# Mutating a minibinder against a bacterial NTF2 family protein

The target is a bacterial protein of the nuclear transport factor 2 (NTF2) family, or possibly one domain of it.

Target sequence: MMPLRRTSEKAARASAAKTEGEISLADEALFANDTFYLAFAEKDVEAMSRLWAKRHPTICIHPGWPAIHSREKIVESWERILTNPDQPGIDFYNPVAHEAGNVVLVTCYEELPGGVCIATNGFVVEDGLRLFHHQATPCANPPPPKGAGDARGTR

Starting binder, 69 residues: MSKFSDSDIEILIEMAQKAKELDREDFLEYAKAAVEKNPHLKDVFVEFLRAYRRGIEGFAWLFRYLRRR

In silico complex, binder last:
């Protein structure tokens, strides 16, 4: 299915050609997004560090924190989170990928003991897709998991 | 009616085996290369990747997928 975008005819045709013979950037980003939450769940500092872009400008906004712009400080923040024995587990659901040229934004909902956040995870092409943006914000009325609704239908 | 040739099925079995053997990043690169060589298998590889992302065991998924046809 060709995405409906405010893009030029050239961009739309290029998107269709990619769909024919290649795994789309959106599907790669969904894979990278899952890898991010797997690194979080496994408390894998090295995997988390590898996910973050080395050349592209980066931004990380943890819930309730000021923005962190430096890759070094972002990785340090994740190291502190991942090595904190009191850090709760995280689940995520309903990822949606949106391609915008060389970047893909993935939105999803994060389940934490204190409630649900809406997250935006941005990926840019470097050596593969690398995370350049993470922001999570409390969401008062999150939608239900599609998997929970769809889980009622198939397995 | 068979949706896949015998050679296609061999490729899909290899896909499931590679998913067991390779770490996540290496498996994604394998899948990209396999689709480039076998573009007619793109849709099944994409569906497999989605199941893989959710932690579904690759042979179990593949066996169920093929049984639907």
């Amino acid at each position: 299915m060709m995405p409906l975008r405010r893009t030029s005819e050239k961009a739309a045709r290029a998107s269709a050609a990619k769909t024919e013979g290649e795994i789309s950037l959106a599907d790669e980003a969904l894979f990278a997004n899952d890898t991010f939450y797997l690194a979080f769940a496994e408390k894998d500092v090295e995997a988390m560090s590898r996910l973050w872009a080395k050349r592209h400008p980066t931004i990380c906004i943890h819930p309730g924190w000021p923005a962190i712009h430096s890759r070094e400080k972002i990785v340090e923040s994740w190291e502190r989170i991942l090595t904190n024995p009191d850090q709760p587990g995280i689940d995520f659901y309903n990822p949606v990928a949106h391609e915008a040229g060389n970047v893909v934004l993935v939105t999803c909902y994060e389940e934490l003991p204190g409630g649900v956040c809406i997250a935006t995870n941005g990926f840019v092409v470097e050596d593969g897709l690398r995370l350049f943006h993470h922001q999570a914000t409390p969401c008062a009325n999150p939608p239900p998991p599609k998997g929970a609704g769809d889980a009622r239908g198939t397995r | 009616m068979s949706k896949f040739s015998d050679s296609d099925i061999e490729i899909l079995i290899e896909m499931a085996q590679k998913a067991k053997e390779l770490d996540r990043e290496d498996f994604l690169e394998y899948a990209k290369a396999a689709v480039e060589k076998n573009p007619h298998l793109k849709d099944v590889f994409v569906e497999f990747l989605r199941a893989y992302r959710r932690g579904i065991e690759g042979f179990a998924w593949l066996f169920r997928y093929l049984r639907r046809r």

The target site is mostly helical. Hydrophobic I23, L30, F31 and L38 lie among acidic E22, D27, E28 and D34, with T35 and a strand residue, R130, nearby. The binder meets this surface with its helices 2 and 3.

All structures and binding changes here are computed predictions, not laboratory observations. Each mutant is built on, and compared with, the template: the best design so far.

## 1. L49F and R53M

With L49F and R53M, the mutant ranks lower than the template. Both lie in binder helix 3, where L49 rests against target I23 and F31, and R53 contacts L30 and F31 while forming a salt bridge with D34. Methionine cannot keep that bridge, and phenylalanine may crowd its neighbours. The mutant's pose is uncertain, so its contacts are unknown.

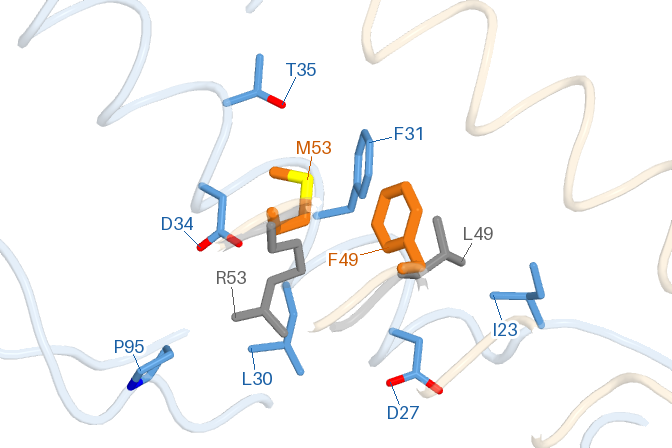
L49F and R53M overlaid on the template's pose near target I23, F31 and D34, with old side chains gray, new ones orange and target residues blue. Each close-up shows one of several predicted models, with close polar atoms joined by dashes; the text follows the consensus of the predictions, so the two can differ.

## 2. V35K

V35K weakens the modelled interaction. Binder V35, in helix 2, lies against target E22 and I23. Lysine could in principle pair with E22, but no reliable pose emerges, suggesting that compact nonpolar contact is more useful here.

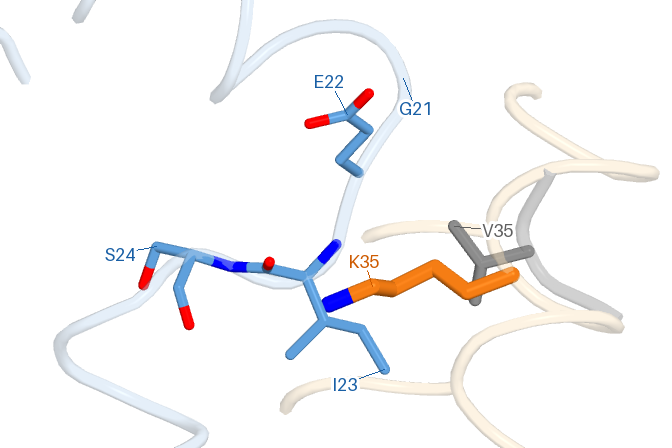
V35K overlaid on the template's pose, beside target E22 and I23.

## 3. R24Q and P39N

The R24Q and P39N mutant scores below the template. Binder R24, in helix 2, touches target F31 and L38 and hydrogen-bonds to T35, while P39, in helix 3, only grazes E20 and G21. Glutamine has less reach than arginine, and asparagine lacks proline's rigidity. Either could matter, and the model cannot place this mutant with confidence.

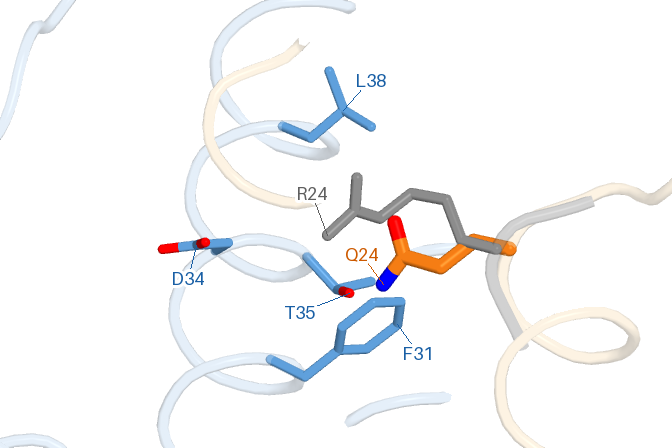
R24Q overlaid on the template's pose, near target F31, T35 and L38.

## 4. A31H and R53V

Combining A31H with R53V ranks worse. Binder A31, in helix 2, just brushes target I23 and may have little room for a ring. Valine at 53 gives up both the reach and the charge that engage target D34. The binding arrangement is unresolved, so these remain inferences.

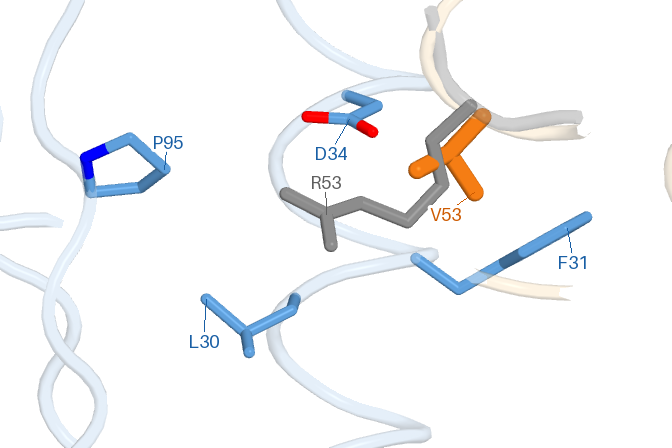
R53V overlaid on the template's pose, near target L30, F31 and D34.

## 5. A31V and K32N

The modelled interaction gets weaker with A31V and K32N. Binder K32 forms a salt bridge with target E28, which short, neutral asparagine cannot reproduce. Valine also adds bulk near target I23 and suits a helix less well than alanine. No dependable pose separates these effects.

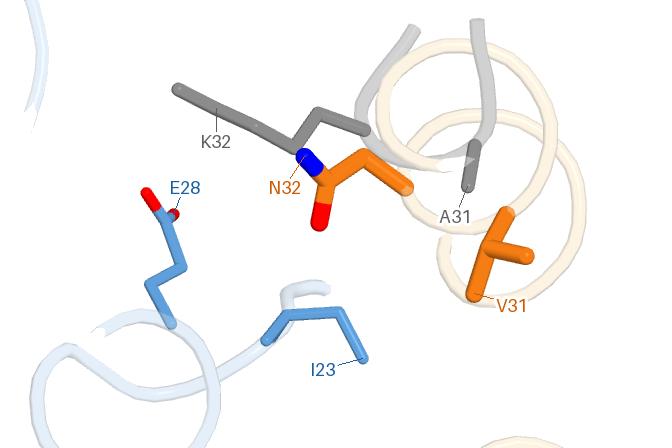
A31V and K32N with target I23 and E28.

## 6. P39F and K42L

P39F with K42L ranks below the template. Binder K42, in helix 3, lies along target E22. The mutations remove a positive charge and put large hydrophobic groups beside an acidic loop, a plausible mismatch, though the new contacts cannot be established.

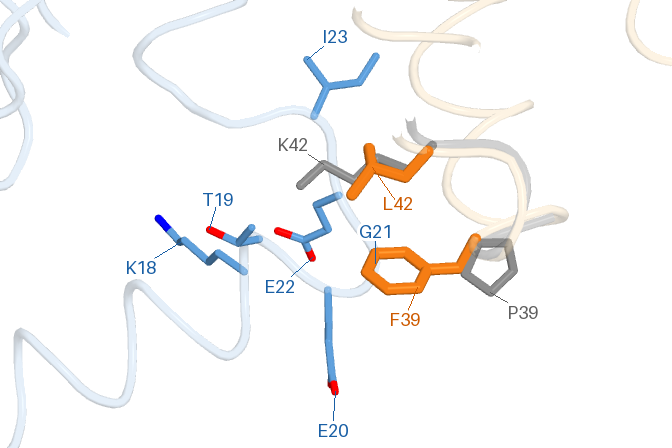
P39F and K42L overlaid on the template's pose, near target E20, G21 and E22.

## 7. L49Y and Y52D

The mutant carrying L49Y and Y52D scores lower. Binder L49 and Y52 both press against target F31. Aspartate replaces an aromatic partner with a negative charge on an already acidic face, while tyrosine enlarges position 49. Both could disturb the hydrophobic patch, and the docking becomes unreliable.

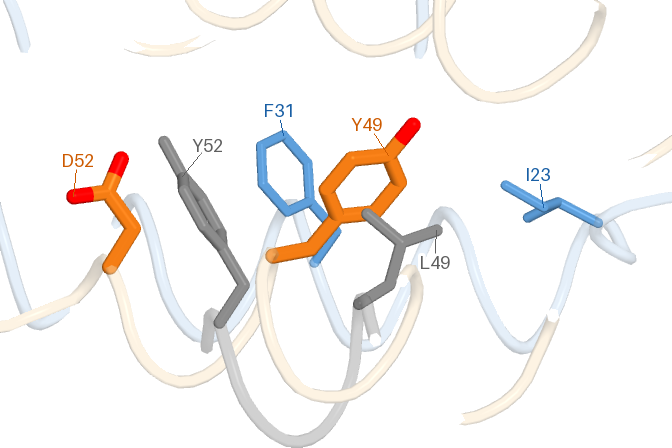
L49Y and Y52D with target I23 and F31.

## 8. R24L and P39N

R24L paired with P39N ranks worse, again without a settled pose. Leucine might seem suited to target F31 and L38, but it cannot make arginine's hydrogen bond to T35. Because mutant 3 also carries P39N, that shared mutation could account for both results.

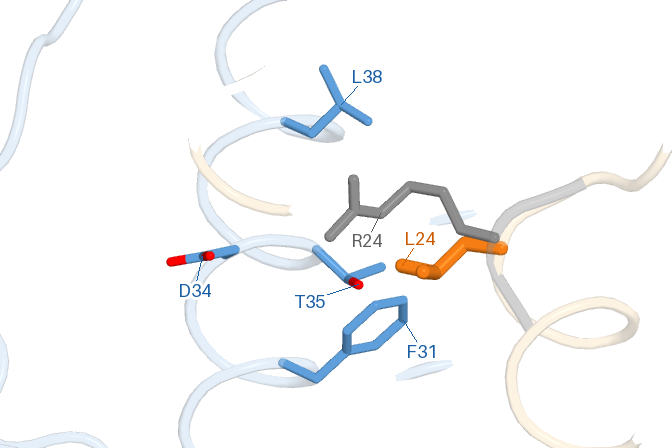
R24L overlaid on the template's pose, beside target F31, T35 and L38.

## 9. P39K and R53K

Together, P39K and R53K give a weaker modelled interaction. Lysine keeps the charge at binder position 53 but lacks arginine's flat, hydrogen-bonding head for meeting target D34. Losing the proline at 39 may also loosen helix 3. The predicted placement is too doubtful to decide between them.

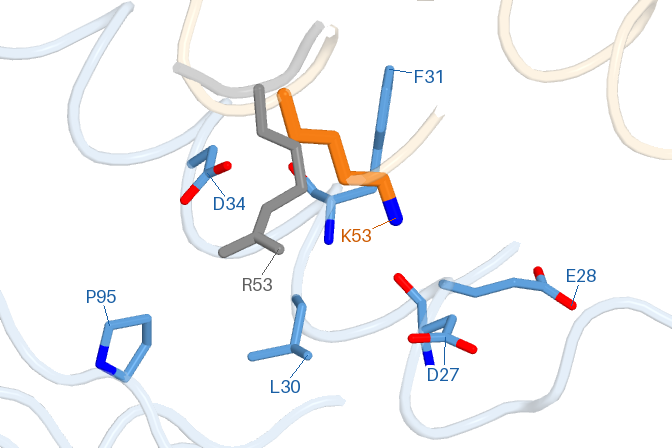
R53K overlaid on the template's pose, near target L30, F31 and D34.

## 10. K42R and L49W

The K42R and L49W mutant ranks lower. Arginine preserves the binder's charge beside target E22, whereas tryptophan greatly enlarges the side chain facing I23 and F31. Crowding would fit all the aromatic mutations at 49, but none is tested alone and none yields a trustworthy pose.

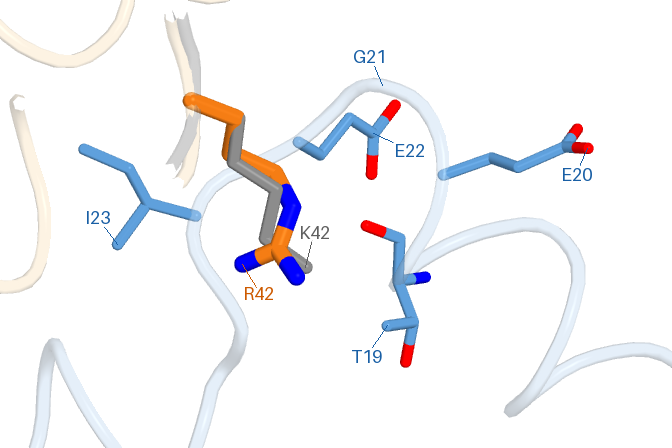
K42R overlaid on the template's pose, near target E20, G21 and E22.

## 11. R24K and L49A

R24K with L49A scores below the template. Alanine removes most of the binder side chain that covers target I23 and F31, and lysine may not reproduce arginine's bond to T35. The pose is indeterminate, but leucine may simply be a good size for position 49.

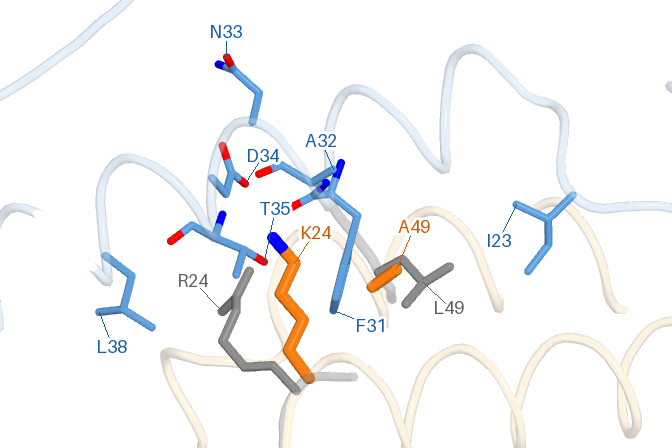
R24K and L49A overlaid on the template's pose, near target I23, F31 and T35.

## 12. R24P and W61S

With R24P and W61S, the modelled interaction gets much stronger. Binder P24 nestles against target F31 and T35, giving up arginine's hydrogen bond and its contact with L38. Position 61, in helix 4, has no steady target contact before or after.

The binder also shifts. Its R50 gains contact with target L30 and a salt bridge to D34, while R53 loses that bridge, leaves L30 and F31, and reaches L38. A compact proline may allow this new seating, but W61S could contribute through the binder's fold. Both mutations enter the template.

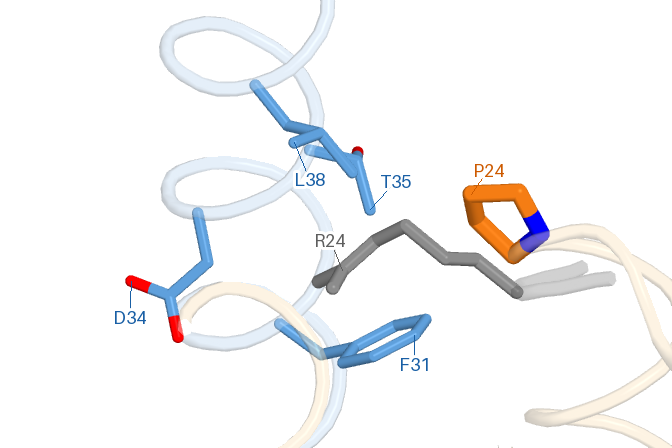
R24P with target F31, D34, T35 and L38.

## 13. F63L

F63L ranks far worse than the new template. Neither side chain at this helix 4 position steadily touches the target, yet binder R50 loses target L30 and switches its salt bridge from D34 to D27. Binder F27 gains contact with target F31, without rescuing the mutant. F63 may support the helices that position R50.

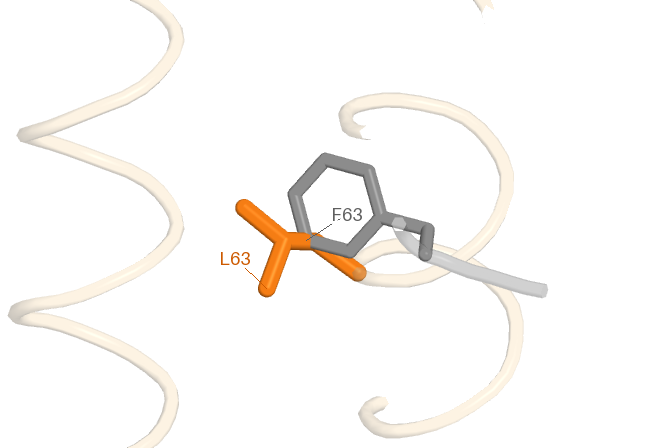
F63L, with no target residue close enough to draw.

## 14. E36K

E36K scores above the template and is carried forward. Binder E36, in helix 2, only skims target G21, and in the starting design it sat close to the like-charged E22. K36 now lies against E22. No salt bridge appears, but reversing the charge probably suits this acidic loop.

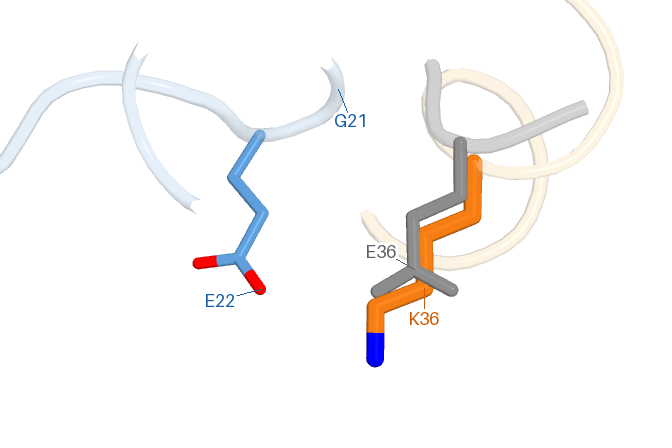
E36K beside target G21 and E22.

## 15. E21K and A60L

E21K with A60L ranks about level with the template, which stays unchanged. These binder positions, in helices 1 and 4, make no lasting target contact in either form. Added positive charge brings no evident benefit in this pairing away from the interface.

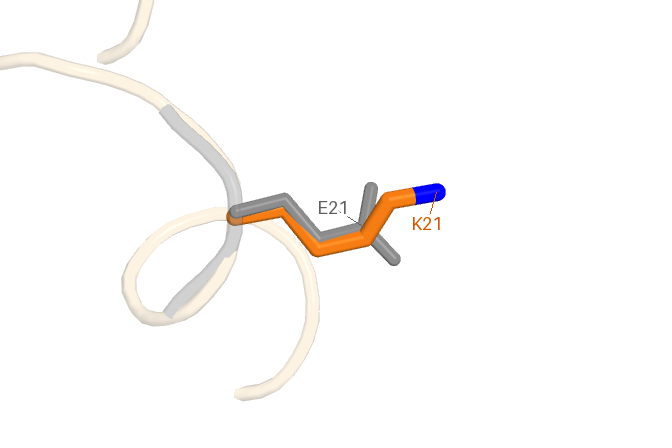
E21K, with no target residue within drawing range.

## 16. P24F

P24F makes the modelled interaction much weaker, and the pose becomes uncertain. The binder loses the proline that fits against target F31 and T35. Phenylalanine may be too bulky or leave the backbone too free. As a single mutation, it shows that position 24 matters in this template.

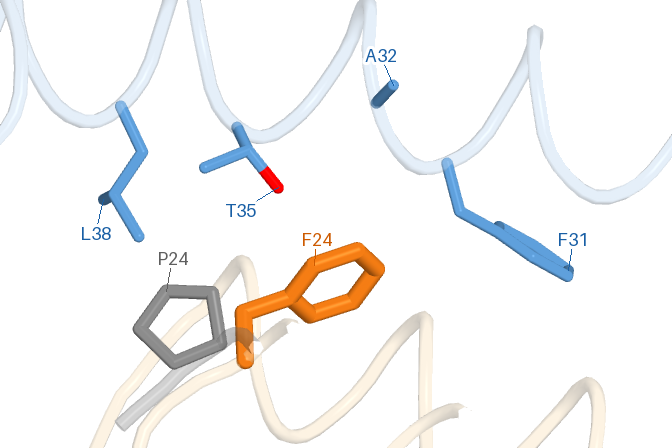
P24F near target F31, T35 and L38.

## 17. S2E and R64E

The S2E and R64E mutant scores much the same as the template and is not kept. Binder position 2 is in a loop and 64 is in helix 4. Neither holds a target contact before or after, which may be why the extra negative charge is tolerated.

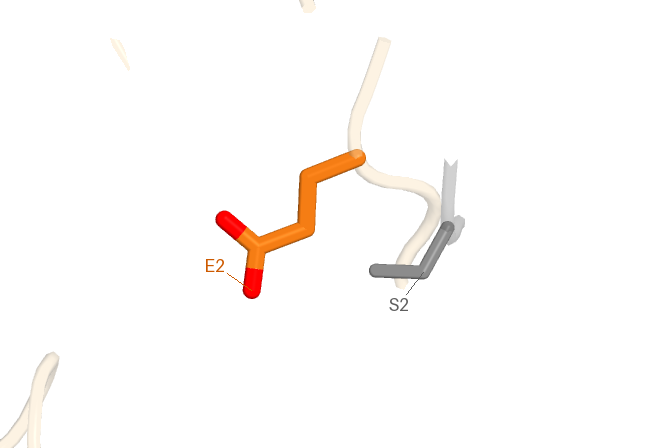
S2E with the old binder overlaid on the new pose, and no target residue close enough to draw.

## 18. L66E

L66E ranks lower. This helix 4 position stays clear of the target, while binder P39 gains contact with target E20 and K42 hydrogen-bonds to the backbone of E22. Those gains do not explain the result. Replacing a leucine with a charge may unsettle the binder's own core.

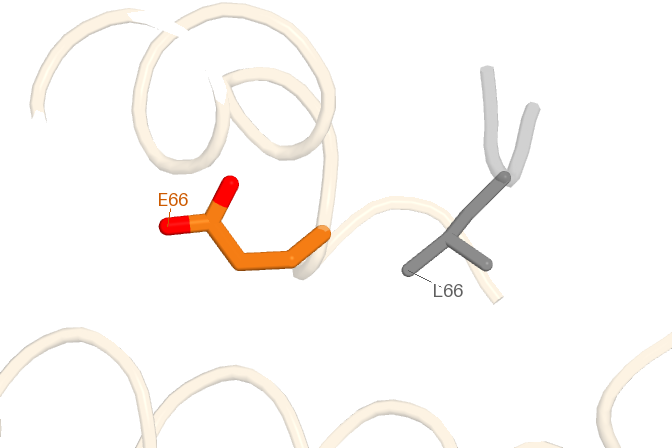
L66E with the old binder overlaid on the new pose, and no target residue near enough to show.

## 19. E25D and F45V

E25D and F45V strengthen the modelled interaction, and both are kept. In binder helix 2, the shorter D25 retains the salt bridge to target R130. In helix 3, V45 lightly touches target I23, where F45 had no steady contact. Binder F27 also meets target F31, though that contact appears in mutant 13 too. Subtle repacking may help, but neither mutation can take sole credit.

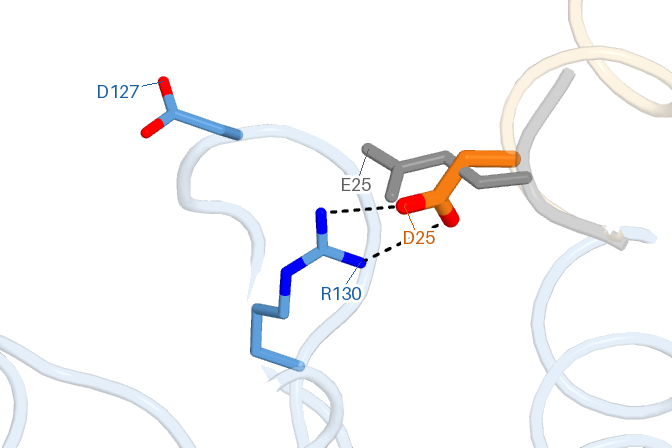
E25D with target D127 and R130.

## The final design

Mutant 19 is the best overall, carrying R24P, E25D, E36K, F45V and W61S. It ranks far above the starting binder, and its predicted interface is confident.

Final sequence: MSKFSDSDIEILIEMAQKAKELDPDDFLEYAKAAVKKNPHLKDVVVEFLRAYRRGIEGFASLFRYLRRR

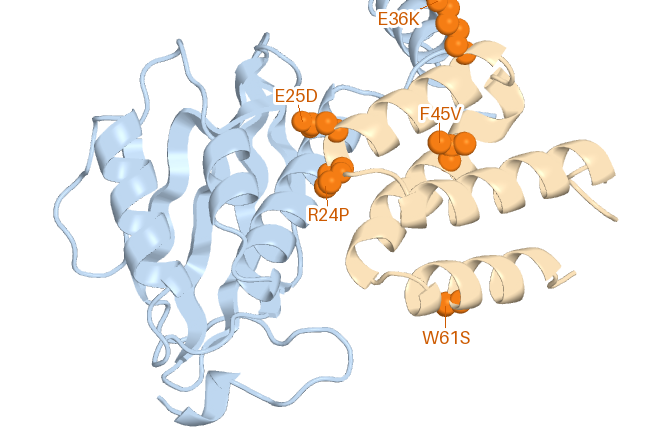
The final complex, with the target pale blue, the binder pale orange and side chains that differ from the start as orange spheres.

## What this target wants from a binder

The predictions favor a hydrophobic cluster around target F31, supplied by binder P24, F27, L28, L49 and Y52. Binder V35 and L49 cover target I23, and Y52 extends to L38. Proline is the favored residue among those tried at 24. Leucine looks suitable at 49, although every alternative came with a second mutation.

Around that cluster, they favor complementary charges: binder K32 for target E28, R50 for D34, and an acidic residue at 25 for R130. Binder K42 lies along target E22, and lysine is preferred to glutamate at 36, though it is not a steady contact in the final model. Binder V46 rests on target D27, and R53 on D34 and F92.

The predictions argue against phenylalanine at binder position 24 and lysine at 35 and, less directly, against replacing P39, K32 or R53. They also favor keeping F63 and L66, which make no steady target contact but probably hold the binding helices in place.